Q: The target is the ubiquinone/menaquinone biosynthesis C-methyltransferase UbiE from Halobacteria.

Target sequence: MPITPYDQERISKLTDPSAFRYCSGEELRRFLAPRPDWRVADFGSGAGLFTTELAPVADTVFAVDVRRDLHTVYREHEIPANVTPVTADFANLPFPDNHLDGGVSIRTYHHGFESALDEIARVVRPGGRLVIVDWSATGAGERDGRDEEEYLNLATVQLHLLEAGFHIVEAQERRETFVVIGTLR

Starting minibinder: MRRHDDSKKDRKKLRRLAKQFEEAARIFRRLVERMRSGDDPPDDQIQLAESLLRFVESILRKFRR

The predicted pose of the binder on its target:
């Protein structure tokens, strides 16, 4: 049995379109601002909710997740032709140096994405764009029963990006989340 | 009110805030080091400083009753 009842509950949350309340597809496309010829990655793609939002605006979208079973879930809902699922640990990505023009991390950074920033910087080209959206420890919104470890300090994430070689285009505090947009030096 | 439970809650609150201040101090130290090295454009440094200010303000807000 590849999917357990516990896994099904987590998968249901990953496919829940209410996630767009915290970052809509339109906002994501505006934050990443991809050109039609870009190769981009959705780091921590899950069941592909945000991957699908990027597909119309990029040449190729890599749906990167360590869990192969989430790619299976995504395929059951028909994936766009220009999406390539990639089963990988962020610390060891199967891309050449400078292969990607950009990437996004949506509600994935709090799952230890920090430790992978050097590998992300390797696979993203100089001038490439990284968008991070995640739960904010400093936001005005209510903390709706999530573990304290899931909330991140915007300043900490900015520092991590700077130390990994990114410039900060924008760092924005929102009610429940923050947005950081970086370009690799 | 001088109940034992209230005193324990105050101590836990202060320990939590102290951890947050330690994190703010770590970020501030790293900001200063990066300023000295000259590796970052001024805008990156200002944005980080602004985010750190908001973090410190949030710490203090949670401390108030």
């Amino acid at each position: 049995m590849p999917i357990t009842p516990y896994d099904q509950e987590r998968i249901s949350k990953l496919t829940d379109p209410s996630a767009f309340r915290y970052c809509s597809g339109e906002e994501l496309r505006r934050f990443l601002a991809p050109r039609p010829d870009w190769r981009v990655a959705d780091f921590g793609s899950g069941a592909g909710l945000f991957t699908t939002e990027l597909a119309p605006v990029a040449d190729t979208v890599f749906a990167v997740d360590v869990r192969r079973d989430l790619h299976t879930v995504y395929r059951e809902h028909e994936i766009p032709a220009n999406v390539t699922p990639v089963t990988a640990d962020f610390a060891n990505l199967p891309f050449p140096d400078n292969h990607l023009d950009g990437g996004v991390s949506i509600r994935t950074y709090h799952h230890g994405f920090e430790s992978a920033l050097d590998e992300i910087a390797r696979v993203v080209r100089p001038g490439g764009r990284l968008v991070i959206v995640d739960w904010s420890a400093t936001g005005a919104g209510e903390r709706d029963g999530r573990d304290e470890e899931e909330y991140l300090n915007l300043a900490t994430v900015q520092l991590h990006l700077l130390e990994a070689g990114f410039h900060i285009v924008e760092a924005q505090e929102r009610r429940e989340t923050f947005v950081v947009i970086g370009t690799l030096r | 009110m001088r109940r034992h439970d209230d005193s324990k809650k105050d101590r836990k609150k202060l320990r939590r805030l102290a951890k947050q201040f330690e994190e703010a101090a770590r970020i501030f130290r790293r900001l200063v080091e990066r300023m000295r090295s000259g590796d970052d454009p001024p805008d990156d440094q200002i944005q980080l400083a602004e985010s750190l200010l908001r973090f410190v303000e949030s710490i203090l807000r949670k401390f108030r009753r």

A: All structures and changes in binding described here are predicted, not measured.

Q: What does R30S do, in the binder's first helix?

A: Predicted binding is about the same. Arg30 lies against target Leu159 and forms a salt bridge with target Glu163. Serine keeps only the leucine contact, so the bridge seems dispensable. The starting design remains the running best.

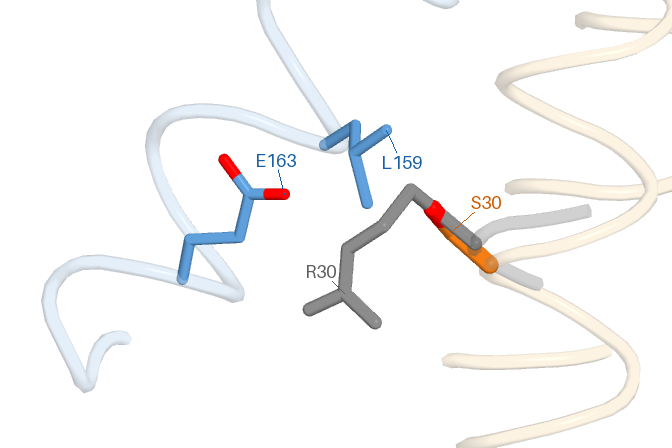
R30S beside target Leu159 and Glu163, with the old side chain gray, the new one orange and target residues blue. Each close-up shows one of several predicted models, with close polar atoms joined by dashes; a bond that most other predictions lack is treated as absent in the text.

Q: What about D44S and S58H, in the second helix?

A: This design is expected to be a stronger binder and becomes the running best. Ser44 gives up aspartate's contacts with target Leu162 and His167 but still hydrogen-bonds to the target's Ile168 backbone. His58 keeps serine's contact with target Thr138 and bonds to the target's Ala137 backbone, as binder Lys62 did before. Binder Gln47 also gains contacts with target Val169 and Glu170. Either change could be responsible.

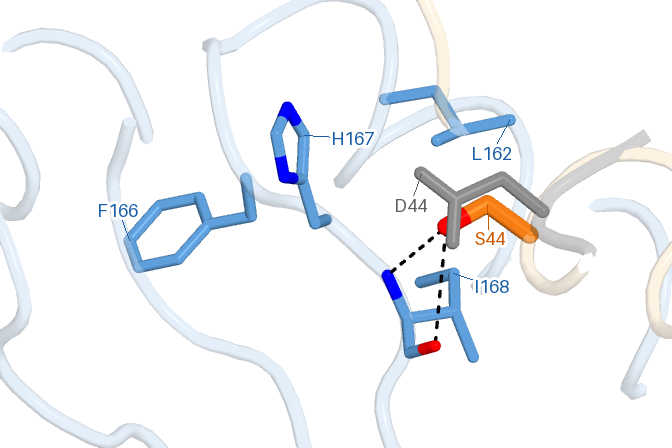
D44S with target Leu162, His167 and Ile168.

Q: And R30K, D40L, R54F and H58N together?

A: A much weaker binder is expected, so they are dropped. Lys30 loses the salt bridge, Leu40 still meets target Leu162, and Phe54 settles against target Thr138 and Glu173. Asn58 loses the bond to target Ala137, and binder Gln47 loses its bonds to target Ile168 and Val169. The lost hydrogen bonds may outweigh the added packing.

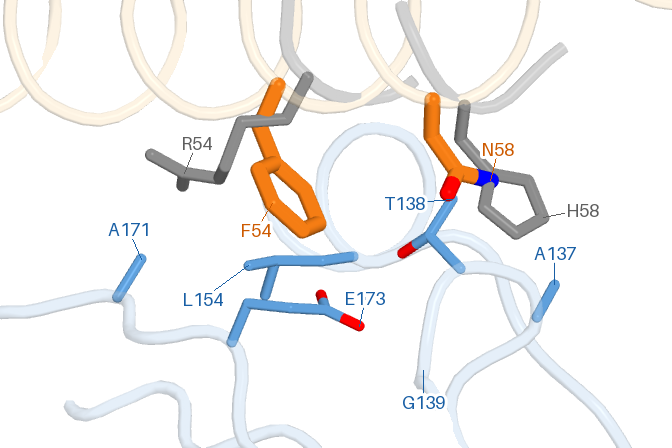
H58N and R54F near target Ala137, Thr138 and Glu173.

Q: What does R30K do alone?

A: Expected binding holds steady, and Arg30 stays. Lysine touches target Leu159 without bridging to Glu163, so this change alone is unlikely to explain the previous loss.

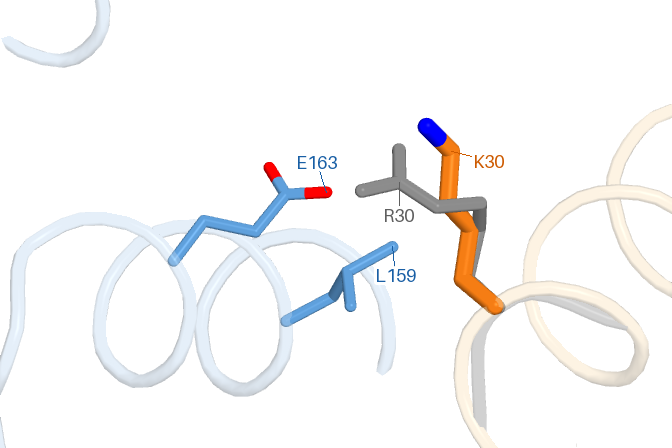
R30K with target Leu159 and Glu163.

Q: How does a design with E23D, R30Q, R34Y and L52V fare?

A: It is expected to bind far more weakly and is set aside. No reliable bound arrangement emerges, so explanations are tentative. Shortening Glu23 could break its hydrogen bond to target Thr156, and replacing Arg34 could remove a bond to the target's Leu162 backbone.

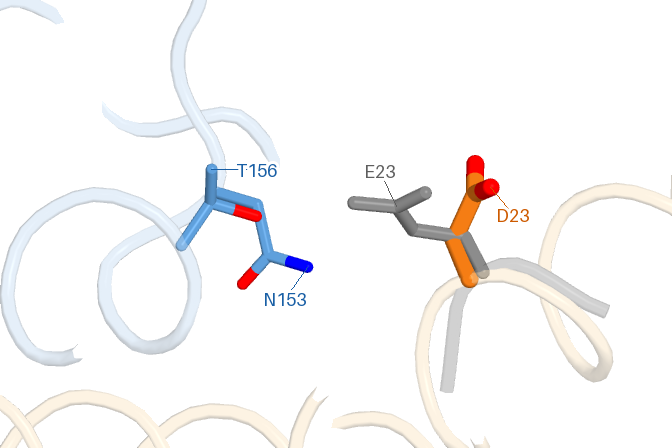
E23D near target Asn153 and Thr156, laid onto the earlier design's pose.

Q: What if E23D is paired with S51R?

A: The prediction is a much weaker binder, with its placement uncertain, and neither change is kept. Ser51 nestles against target Leu154 and Ala155 and hydrogen-bonds to Gln158, where arginine may be too bulky. The shortened Glu23 is also a suspect.

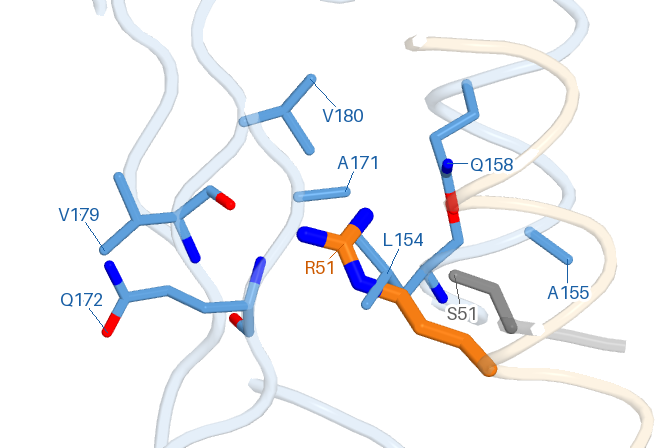
S51R among target Leu154, Ala155 and Gln158, laid onto the earlier design's pose.

Q: What about P41E, in the loop between the helices?

A: It makes little difference to predicted binding. Glutamate rests against target His167 as proline does, suggesting that the ring is not essential. Pro41 stays.

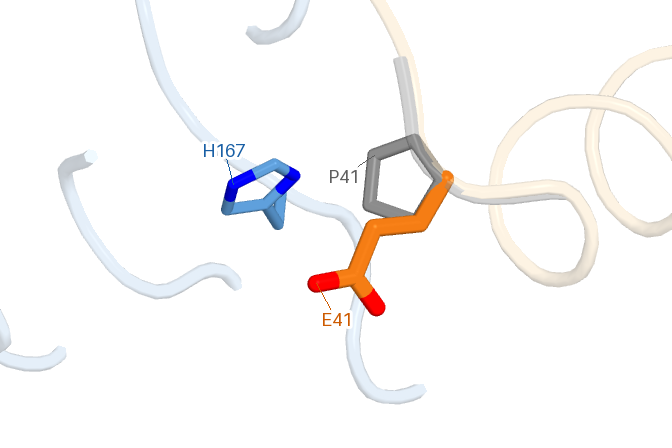
P41E beside target His167.

Q: And I27G, S44L, Q47F and F55Y?

A: These are expected to weaken binding greatly and are discarded. Gly27 gives up most of isoleucine's packing against target Ala155, Thr156 and Leu159. Leu44 and Phe47 lose the hydrogen bonds to the target strand around Ile168, while Tyr55 adds a contact with target Ala137. New salt bridges elsewhere apparently fail to compensate.

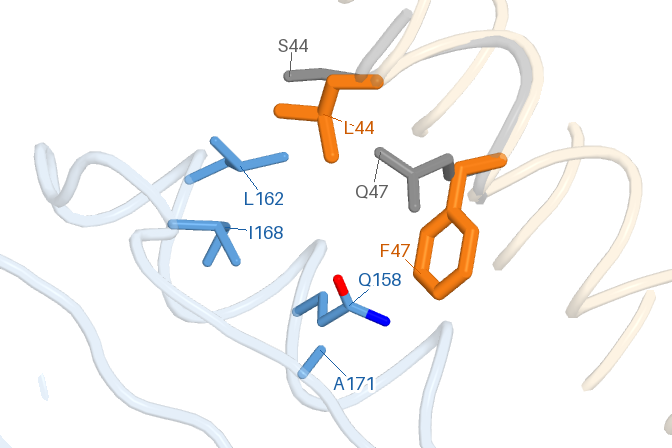
Q47F and S44L near target Gln158, Leu162, Ile168 and Ala171, with the old binder laid onto the new pose.

Q: What comes of E23A, I27M, D40N and Q47R?

A: A far weaker binder is predicted, so the running best stands. The model cannot place this design reliably. Alanine cannot make Glu23's hydrogen bond to target Thr156, and arginine may fit poorly in Gln47's place against the strand, but neither effect is isolated.

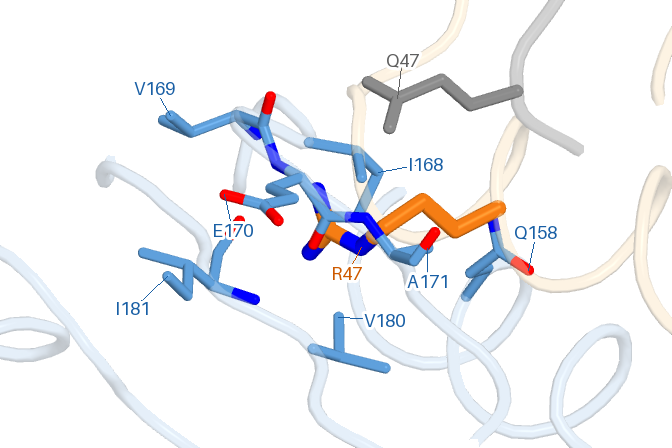
Q47R near target Gln158, Ile168, Val169 and Glu170, laid onto the earlier design's pose.

Q: How about R34Y, S44E, L48I and S51Y?

A: Expected binding falls sharply, and none is retained. With no dependable bound structure, the cause is unclear. Tyrosine might crowd Ser51's site by target Gln158, and branched isoleucine might disturb Leu48's fit against target Ala155, Gln158 and Leu159.

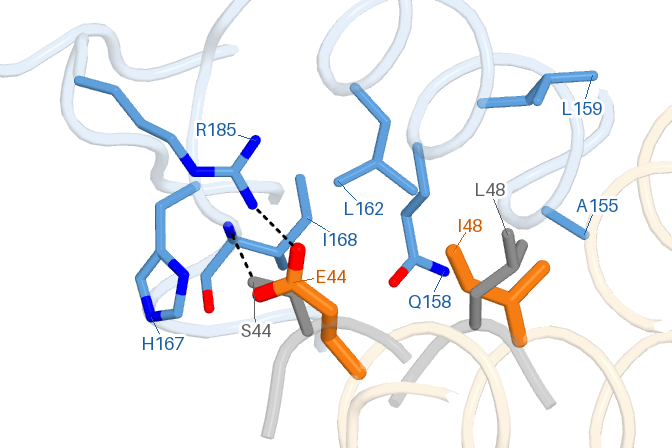
S44E and L48I near target Ala155, Gln158, His167 and Ile168.

Q: What does F28L do?

A: The design is expected to bind about as well, and Phe28 stays. Neither side chain touches the target consistently, though binder Arg34 gains a contact with target Glu163.

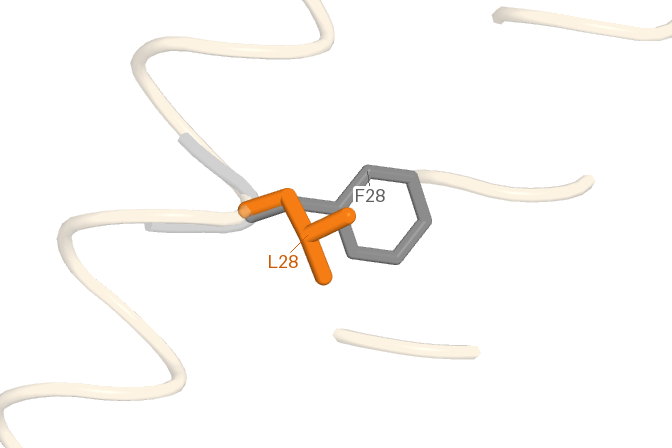
F28L, with no target residue close enough to draw.

Q: What about K8P, R16E, A18R and Q47L?

A: The result is expected to be a stronger binder, and it becomes the running best. Positions 8, 16 and 18 make no lasting target contact before or after. Leu47 trades glutamine's hydrogen bonds to the strand for packing against target Ile168 and Glu170, while its backbone still bonds to target Gln158. A moderately sized nonpolar group may suit this spot, though the distant changes could contribute.

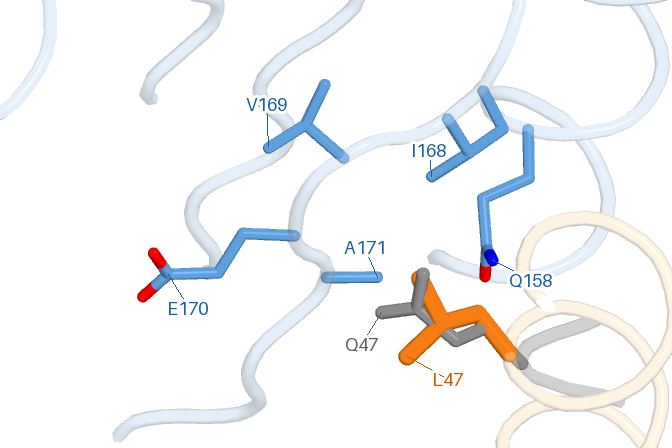
Q47L with target Gln158, Ile168, Glu170 and Ala171.

Q: And F63A, near the binder's C-terminus?

A: Stronger binding is predicted, and Ala63 joins the running best. The contacts do not explain it: neither residue engages the target steadily, and binder Ile27 even loses touch with target Thr156.

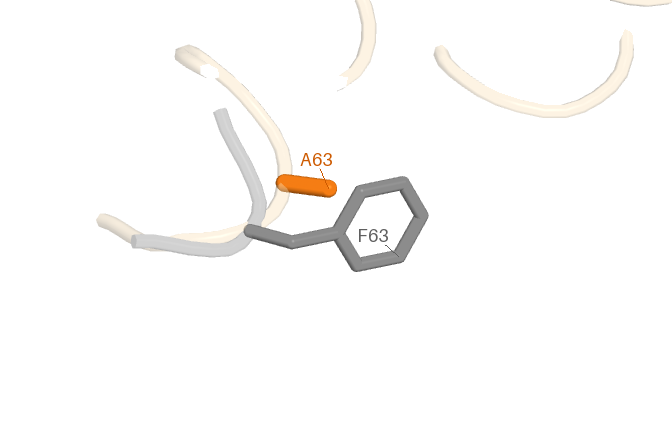
F63A, with no target residue near enough to show.

Q: What happens with I27V, S44N, E50Q and H58F?

A: Predicted strength is essentially unchanged, so they are not adopted. Val27 meets target Leu159 instead of Ala155. Asn44 keeps the bond to target Ile168 and adds contact with Leu162. Phe58 lies against target Thr138 as histidine does, and position 50 stays out of contact. Preserving these roles may be enough.

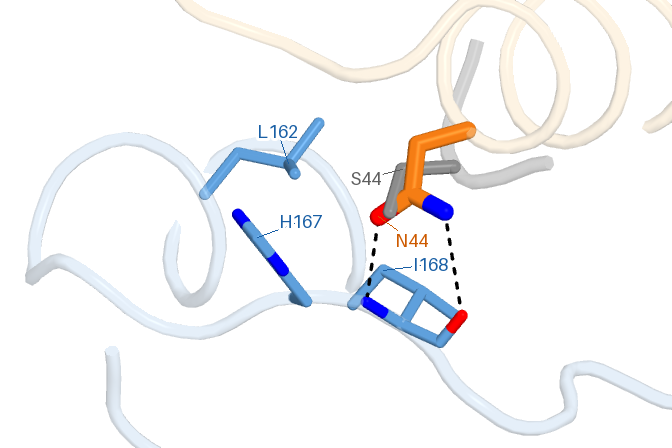
S44N with target Leu162, His167 and Ile168.

Q: What does R30K do on this running best?

A: Neither a stronger nor a weaker binder is expected. Again the contact with target Leu159 survives and the bridge to Glu163 goes. Arg30 remains.

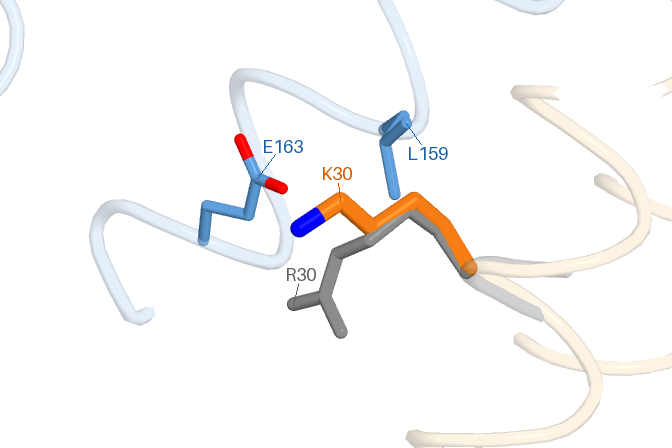
R30K next to target Leu159 and Glu163.

Q: And Q45L?

A: Binding is expected to stay level, and Gln45 is kept. Neither residue has a stable target contact, and binder Asp40 parts from target Leu162 at no apparent cost.

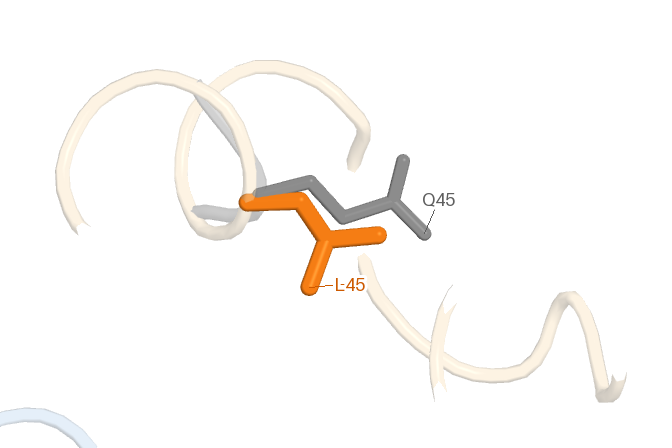
Q45L, with no target residue within drawing range.

Q: What about D39K and L60E?

A: The predicted binding is much the same, so neither is carried forward. Asp39 only grazes target Arg185, and lysine only grazes that residue and His167, which may be why reversing the charge matters little. Position 60 stays clear of the target.

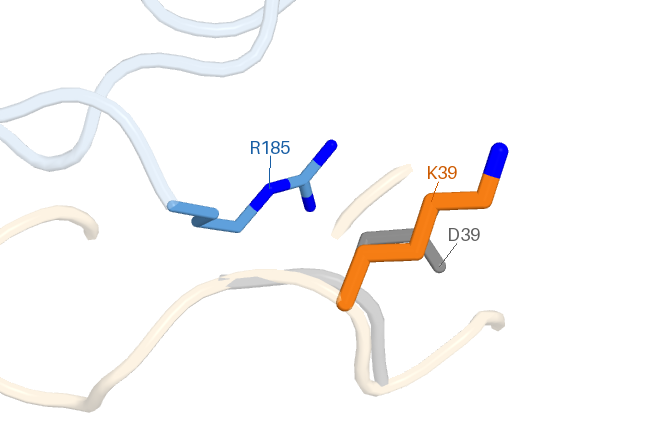
D39K near target Arg185.

Q: Which design is best overall?

A: The one carrying K8P, R16E, A18R, D44S, Q47L, S58H and F63A. It is expected to be a much stronger binder than the start, and its interface is modelled with confidence.

Final sequence: MRRHDDSPKDRKKLRELRKQFEEAARIFRRLVERMRSGDDPPDSQILLAESLLRFVEHILRKARR

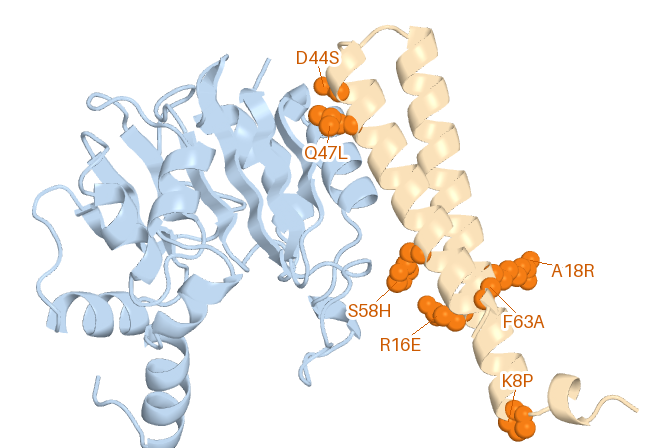
The whole final complex, with the target pale blue, the binder pale orange and side chains that differ from the start as orange spheres.

Q: What does this target want from a binder?

A: The predictions favor two helices covering the target's helix from Leu154 to Glu163 and the neighboring strand. On the binder's first helix, they favor Glu23 bonding to target Thr156, an aliphatic residue at 27, and Arg34 reaching the target's Leu162 backbone. Position 30 touches target Leu159 but needs no salt bridge.

On the second helix, they favor a small polar residue at 44 bonding to the target's Ile168 backbone, leucines at 47 and 48, and a compact Ser51 beside target Gln158. Phe55 and a ring at 58 cover target Thr138. Alanine is preferred over phenylalanine at 63, for reasons the contacts leave open.

Avoid shortening Glu23, glycine at 27, tyrosine at 34, phenylalanine or arginine at 47, and bulk at 51. Each appears only alongside other changes in designs predicted to be much weaker, so its individual cost is uncertain.